Designing a minibinder against a Ruminococcus DUF3783 protein

The starting design is an 88-residue helical minibinder, modelled with its second helix lying against the target, a DUF3783 domain-containing protein from Ruminococcus. All structures and binding effects described here are computed, not measured.

Target sequence: MEKLLCIAVPDAKSVEAIAARLRIRTVFISPEQYQTPVGTLAGYTKITPQSDMPNTDTLPQEGILVLCEFKNNRMDRLLQALRQNGMQSVYKAILTPSNAGWSIMQLAHALMEERRQMESRHN

Starting binder sequence: MASVKEIIEVLREIAKQIRDIYKNYKNGGGLMIMLDELKYIIEVKLEKGEMTLEEAIERVEKAIEILKSKGVETEQLEALLEKLKKLQ

Backbone model:
Amino acid sequence: MEKLLCIAVPDAKSVEAIAARLRIRTVFISPEQYQTPVGTLAGYTKITPQSDMPNTDTLPQEGILVLCEFKNNRMDRLLQALRQNGMQSVYKAILTPSNAGWSIMQLAHALMEERRQMESRHN
Amino acid sequence: MASVKEIIEVLREIAKQIRDIYKNYKNGGGLMIMLDELKYIIEVKLEKGEMTLEEAIERVEKAIEILKSKGVETEQLEALLEKLKKLQ
Repeated sequence: MEKLLCIAVPDAKSVEAIAARLRIRTVFISPEQYQTPVGTLAGYTKITPQSDMPNTDTLPQEGILVLCEFKNNRMDRLLQALRQNGMQSVYKAILTPSNAGWSIMQLAHALMEERRQMESRHN
Repeated sequence: MASVKEIIEVLREIAKQIRDIYKNYKNGGGLMIMLDELKYIIEVKLEKGEMTLEEAIERVEKAIEILKSKGVETEQLEALLEKLKKLQ
């Protein structure tokens, strides 16, 4: 079942409105859940926590959306709606077997590092 | 000199190839920021003149570098990048 995990999003009402229009189920993750593996938060059982990945102490101000079990056309519609509502800078990840064992803090670290690499114009 | 339409068509094909790679990517997680950035370049910034072709090429080069570091086969993307560079 497709599901959108919402972590520290600054405009929760806009995310809820977008998801309702597209008939996407949302789950808002509270701070006490940030050390729980993201696959467990998505409702999977038998998720082994990953202890070896780096983490961060501070979540990004832009927030994080985790896309669970989306078909490609459904994902495209969500991404378009986010851009149309000025939310293109929110961090986005697809739940996969590879990241299911990551905590929210580990996922945030990986997403911020990827954005830093993509936006790098140092020197 | 290449037309803006030609440039956008090559970038659109690059974005399609990255989407196909991302759908099959199983090794390090489903990080979507590269796909979202390339779609944003095509659909908004290049059409509005808010990003140059040189900046778009730099974003594609960075995306390819990241995909390579994750063990992804990037040969088709590299061919499209070279085509995009020839349109400069």

On helix 2, binder M32 nestles among target M75, L79 and the strand residues K92, A93 and I94, while binder I33 meets target Y91 and R115. Charged pairs lie alongside: binder D36 with target R83 and K92, binder E43 with target R83, and binder R19 and K39 with target D76. Binder M34, K62 and I66 gather around target M118. Each design below makes replacements in the baseline, the best binder so far, and is compared with it.

1. Y22N, G30S and I66K together are predicted to be harmful. In the baseline, binder Y22 rests on target I94, binder I66 lies against target Q117 and M118, and binder G30 has no lasting partner. The new design cannot be placed reliably on the target. Trading hydrophobic surface for polar groups may be the cost, but no single replacement can be blamed.

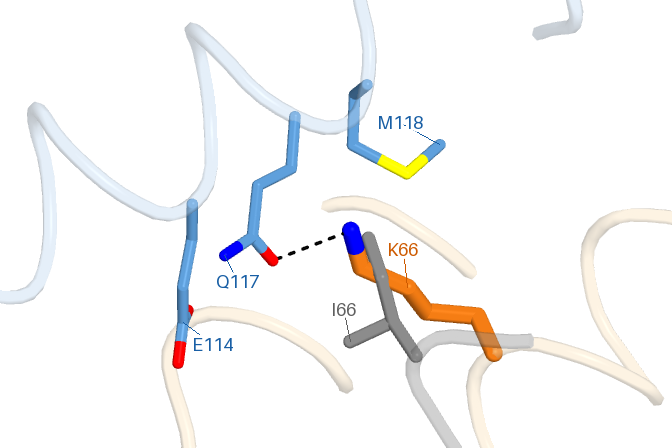
Binder replacement I66K, with the old side chain in gray, the new one in orange and target E114, Q117 and M118 in blue. Only one of the repeated predictions is pictured each time, with dashes for its possible hydrogen bonds; a bond that most other predictions lack is treated as absent in the text.

2. I33T is predicted to be helpful. The smaller, polar threonine keeps the contact with target R115 and gives up target Y91. In the preceding binder loop, the G29 backbone gains a hydrogen bond to target N99 and L31 reaches target A110, although binder Y22 leaves target I94. Less bulk on helix 2 may let this loop settle closer. This design becomes the baseline.

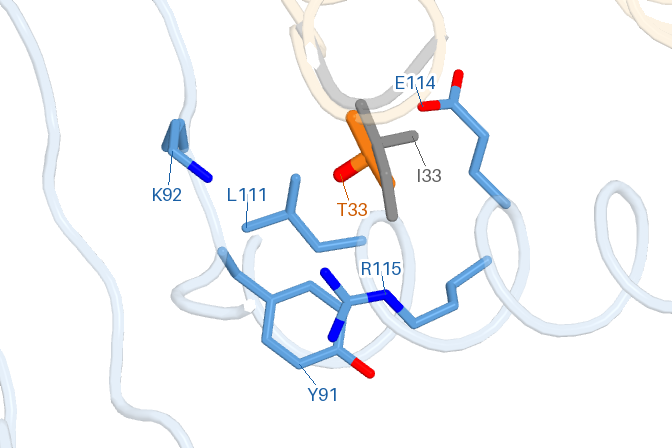
Binder I33T among target Y91, K92, L111, E114 and R115.

3. The pair K23D and Y40D is predicted to be very harmful. Binder K23 had touched target N72 and M75, and binder Y40 had leaned on target R83. Aspartate is short and supplies neither lysine's long hydrocarbon stem nor tyrosine's flat ring, which may explain the loss. No trustworthy arrangement of the complex emerges to confirm this.

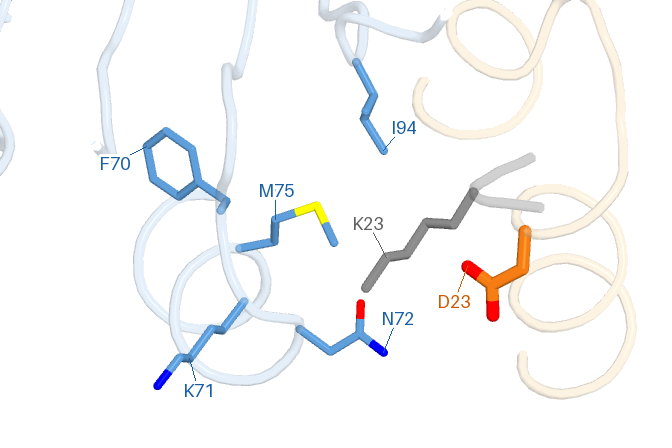
Binder K23D with target F70, K71, N72, M75 and I94.

4. N27K is predicted to be harmless, leaving binding about the same. Neither asparagine nor lysine holds a contact with the target from this loop position, so the added charge has no evident partner. The replacement is not carried forward.

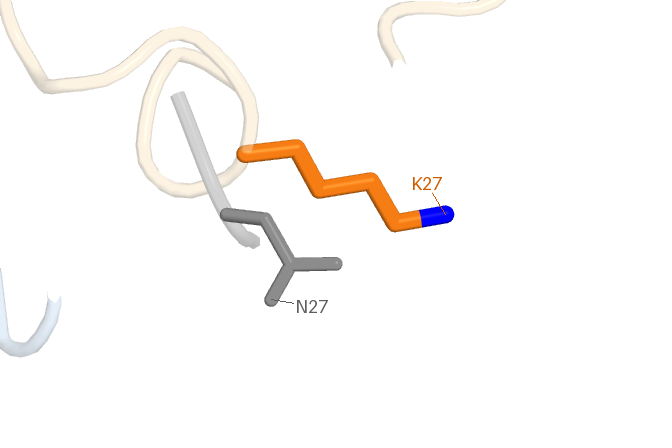
Binder N27K, with the old binder laid onto the new pose and no target residue near enough to draw.

5. Combining G30S, Y40N and I66H is predicted to be strongly harmful. In this baseline, binder G30 forms a backbone-to-backbone hydrogen bond with target I94, while binder Y40 covers target R83 and binder I66 covers target Q117 and M118. The new design's placement is uncertain. Glycine permits backbone angles that other residues resist, so serine may strain the loop, while the other replacements may weaken packing.

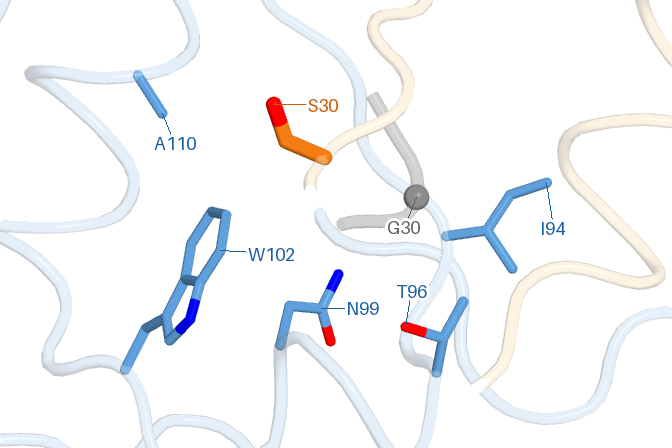
Binder G30S, laid onto the earlier design's pose, near target I94, T96, N99, W102 and A110.

6. For E37I, the predicted effect is harmful. The glutamate on helix 2 only grazes target M118, whereas isoleucine sits against it. Binder T33 also gains hydrogen bonding to target E114, and binder R19 meets target N72. These gains do not explain the result, a reminder that added contacts need not improve a design.

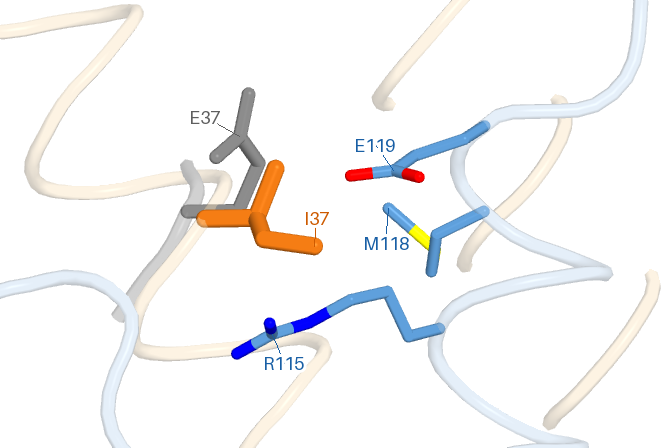
Binder E37I beside target R115, M118 and E119.

7. Y25H with K26P is predicted to be helpful. Both loop positions merely brush target S98, before and after. Elsewhere, binder R19 gains a hydrogen bond to the backbone of target N72, and the binder T33 backbone bonds to target E114, while binder K23 and A63 lose packing against target N72 and M118, respectively. Proline may restrict the loop to a useful shape, though its effect cannot be separated from histidine's. Both replacements join I33T in the baseline.

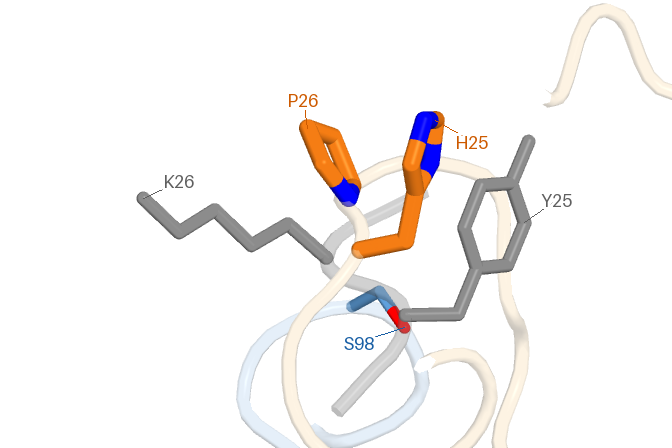
Binder Y25H and K26P near target S98.

8. A design carrying G30W and K70H is predicted to be very harmful to binding. Tryptophan loses glycine's backbone bond to target I94 and only skims target A93, L111 and E114. On helix 3, histidine retains a hydrogen bond and packing with target E114, but lacks lysine's salt bridge. A crowded loop, the missing charge pair or both could be responsible.

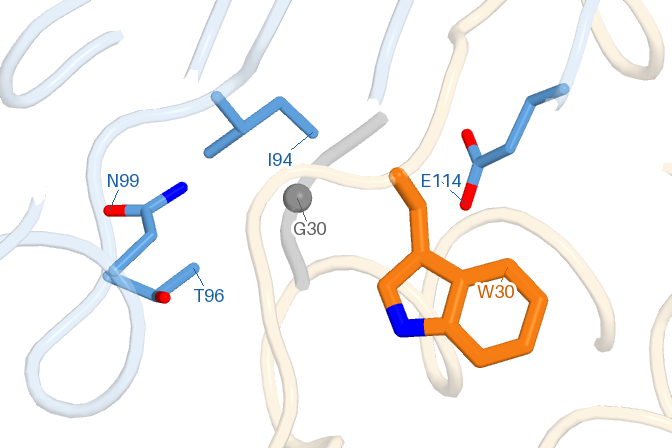
Binder G30W with target I94, T96, N99 and E114.

9. M32A is predicted to be severely harmful. Methionine spans target L67, M75, L79, K92, A93 and I94. Alanine preserves the backbone hydrogen bond to target K92 but none of that packing, and neighboring binder T33 loses its hold on target E114. Because this replacement comes alone, it shows that the side chain matters to predicted binding, probably by burying hydrophobic surface that a methyl group cannot reach.

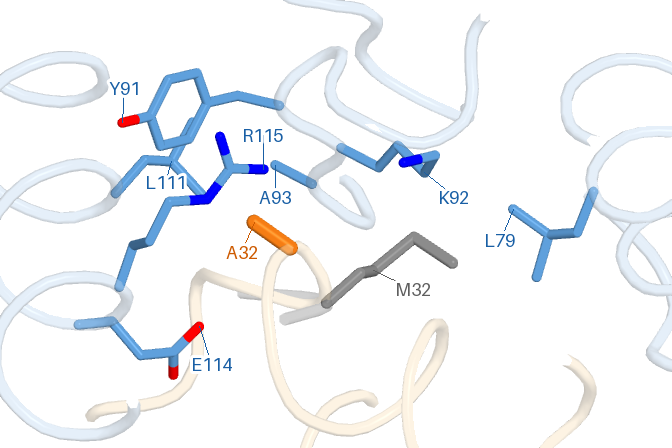
Binder M32A with target L79, Y91, K92, A93 and E114 among the surrounding residues.

10. Together, L31M, M32I and E47L are predicted to be harmful. Binder residue 31 shifts from target E114 toward W102, and binder residue 47 has no steady contact in either form. Isoleucine at 32 keeps the strand contacts and target M75 but loses target L67 and L79, while binder T33 loosens from target E114. Branching next to the backbone may suit this helix position poorly, though the other replacements could contribute.

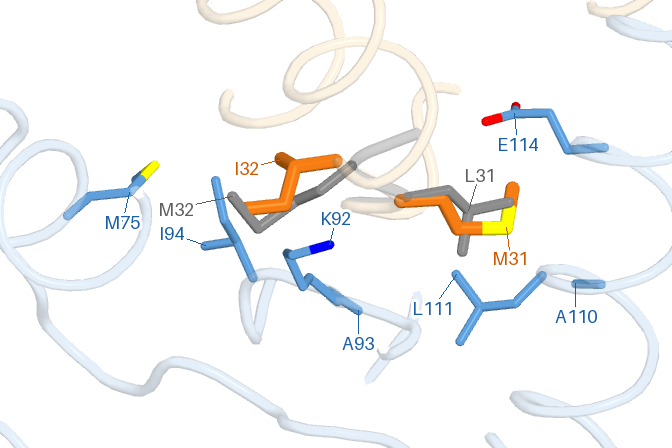
Binder M32I and L31M among target M75, K92, A93, I94, A110, L111 and E114.

11. The set L31T, M32F and K62R is predicted to be highly harmful. Threonine gives up leucine's hydrophobic contacts with target A110 and L111, and binder G29 loses its bond to target N99. Phenylalanine retains much of methionine's packing, without the backbone bond to target K92. Arginine adds hydrogen bonds to the backbone of target M118 and S120, but these apparently cannot offset a loosened loop and a rigid ring at 32.

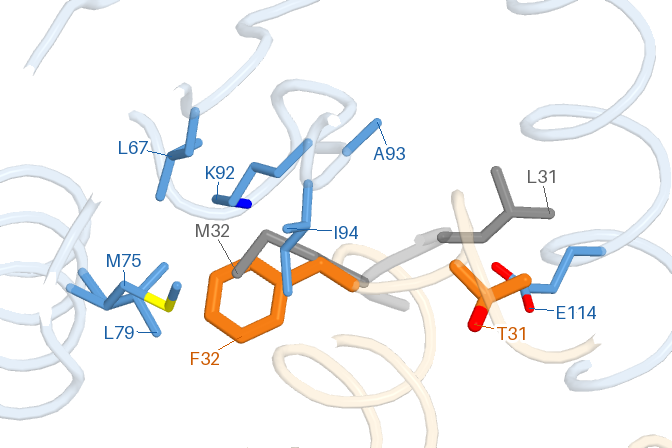
Binder M32F and L31T with target L67, M75, L79, K92, A93, I94 and E114.

12. Introducing G30Y and M32W is predicted to be very harmful. Tyrosine reaches target W102 and A110, but the backbone bond to target I94 disappears. Tryptophan covers most of methionine's site, its backbone now bonding to target E114 instead of K92. Binder R19 and Y22 lose hydrogen bonds to target N72 and E114, respectively, suggesting that the large rings shift how the binder sits.

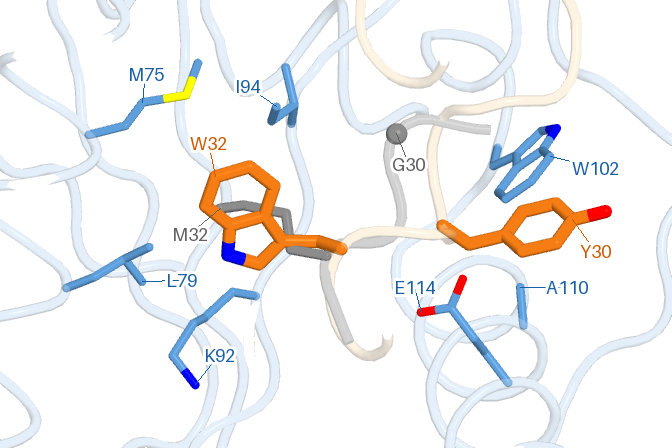
Binder M32W and G30Y with target M75, L79, K92, I94, W102, A110 and E114.

13. E43Q plus K70L is predicted to be strongly harmful. Each removes a charge used in a salt bridge, binder E43 with target R83 and binder K70 with target E114. No dependable bound structure results. These pairs, on separate binder helices, may help orient the binder, though their individual importance is unresolved.

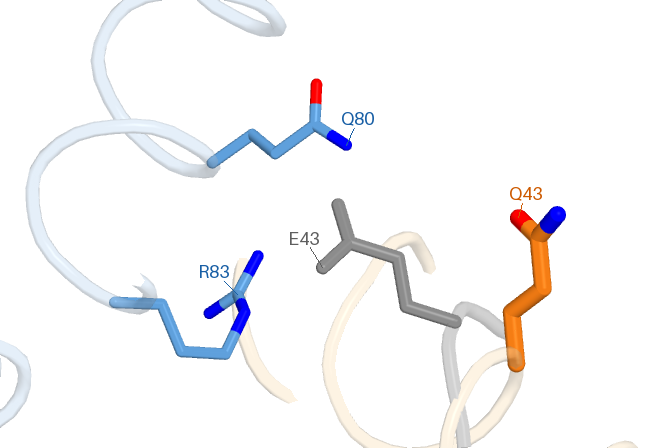
Binder E43Q, laid onto the earlier design's pose, beside target Q80 and R83.

14. With D36E, E43W and I66H, the predicted effect is very harmful. Glutamate at 36 still pairs with target K92 but no longer with R83, so conserving charge does not conserve geometry. Tryptophan at 43 finds no stable partner, and histidine at 66 keeps target M118 while losing Q117. Depriving target R83 of its acidic partners is a plausible cause.

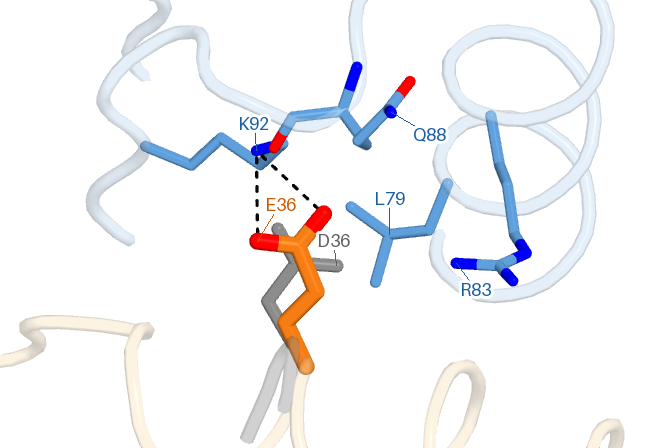
Binder D36E near target L79, R83, Q88 and K92.

15. M32L, M34L and A63M are jointly predicted to be very helpful. Leucine at 32 stays against target K92, A93 and I94, yet loses target L67, M75 and L79 and the backbone bond to K92, so those interactions appear dispensable here. Leucine at 34 touches target E114 as well as M118, and methionine at 63 reaches target M118, where alanine had no steady contact. Binder R59 also gains a bond to that residue's backbone. Fuller enclosure of target M118 may drive the gain, but no replacement is isolated. All three enter the baseline.

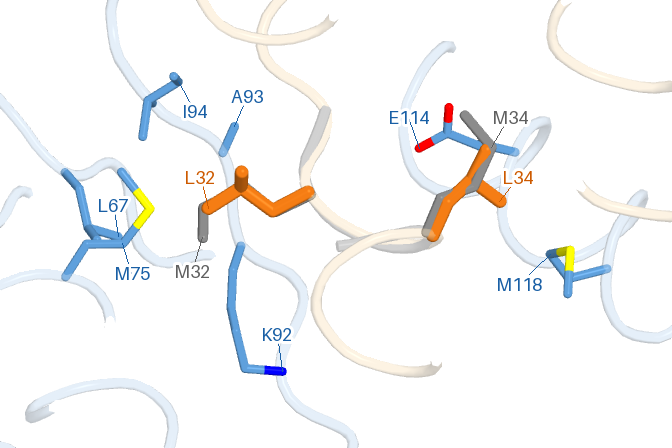
Binder M32L and M34L with target L67, M75, K92, A93, I94, E114 and M118.

16. Pairing L32F with K62E is predicted to be very harmful. Phenylalanine recovers target L67, M75 and L79 but leaves A93, suggesting that reach alone is not what this site rewards. Glutamate at 62 touches target R121, abandoning lysine's packing against target M118 and its hydrogen bond to S120. Either the ring's shape or the disturbance on helix 3 could account for the loss.

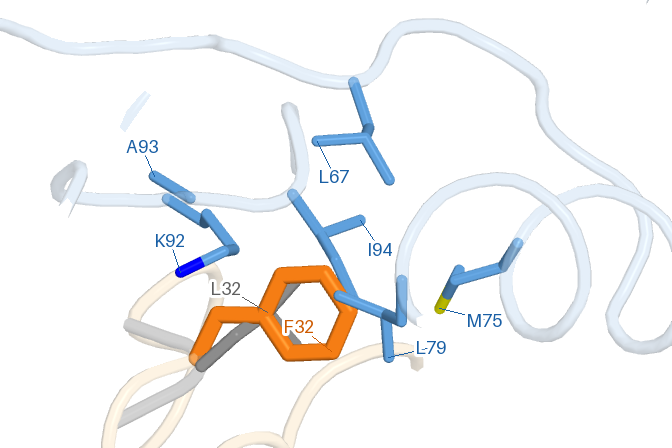
Binder L32F among target L67, M75, L79, K92, A93 and I94.

17. The replacements Y22T, G30W and R59M are predicted to be severely harmful. Threonine touches target I94 in place of tyrosine's hydrogen bond and packing with target E114. Methionine stays against target M118 but loses arginine's bond to its backbone. Tryptophan lies against target W102 and E114, and the backbone bond with target I94 passes from binder residue 30 to G29. The loop seems to slip out of register, which may compound the lost hydrogen bonds.

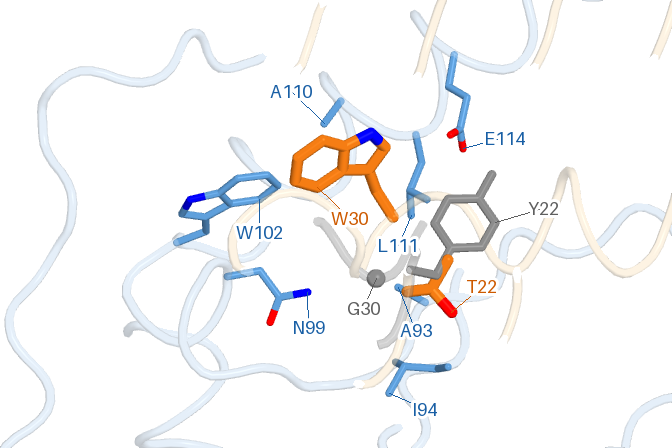
Binder G30W and Y22T with target A93, I94, N99, W102, A110, L111 and E114.

The best binder overall is design 15, which carries Y25H, K26P, M32L, I33T, M34L and A63M. It is predicted to bind far better than the starting design, and its interface is modelled with confidence.

Final binder sequence: MASVKEIIEVLREIAKQIRDIYKNHPNGGGLLTLLDELKYIIEVKLEKGEMTLEEAIERVEKMIEILKSKGVETEQLEALLEKLKKLQ

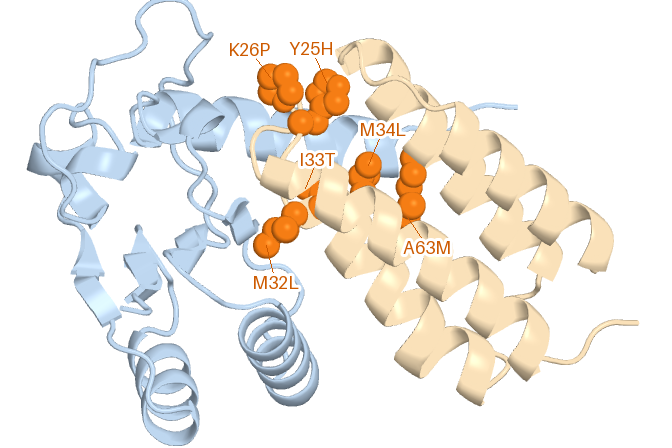
The whole final complex, with the target in pale blue, the binder in pale orange and side chains that differ from the start as orange spheres.

The predictions favor a binder whose loop and second helix fit closely along the target strand from K92 to I94. That means glycine at binder position 30, bonding to the backbone of target I94, and leucine at 31 against target A110 and L111. Binder position 32 does best with a medium-sized, nonaromatic hydrophobic side chain, leucine or methionine, and position 33 favors threonine over isoleucine. Histidine and proline at binder positions 25 and 26 are favored as a pair.

Around this center, the favored design surrounds target M118 with binder L34, M63 and I66 and the long side chains of R59 and K62. It also matches charges: acidic binder D36 and E43 face target R83, with binder Y40 alongside, basic binder R19 and K39 face target D76, and binder K70 faces target E114.

The predictions argue directly against alanine at binder position 32 and isoleucine at 37. They also disfavor replacing binder G30, placing aromatic rings at 32, putting polar residues at 66, shortening Y40 or breaking the salt bridges, although these lessons come from designs with several replacements and are less certain individually.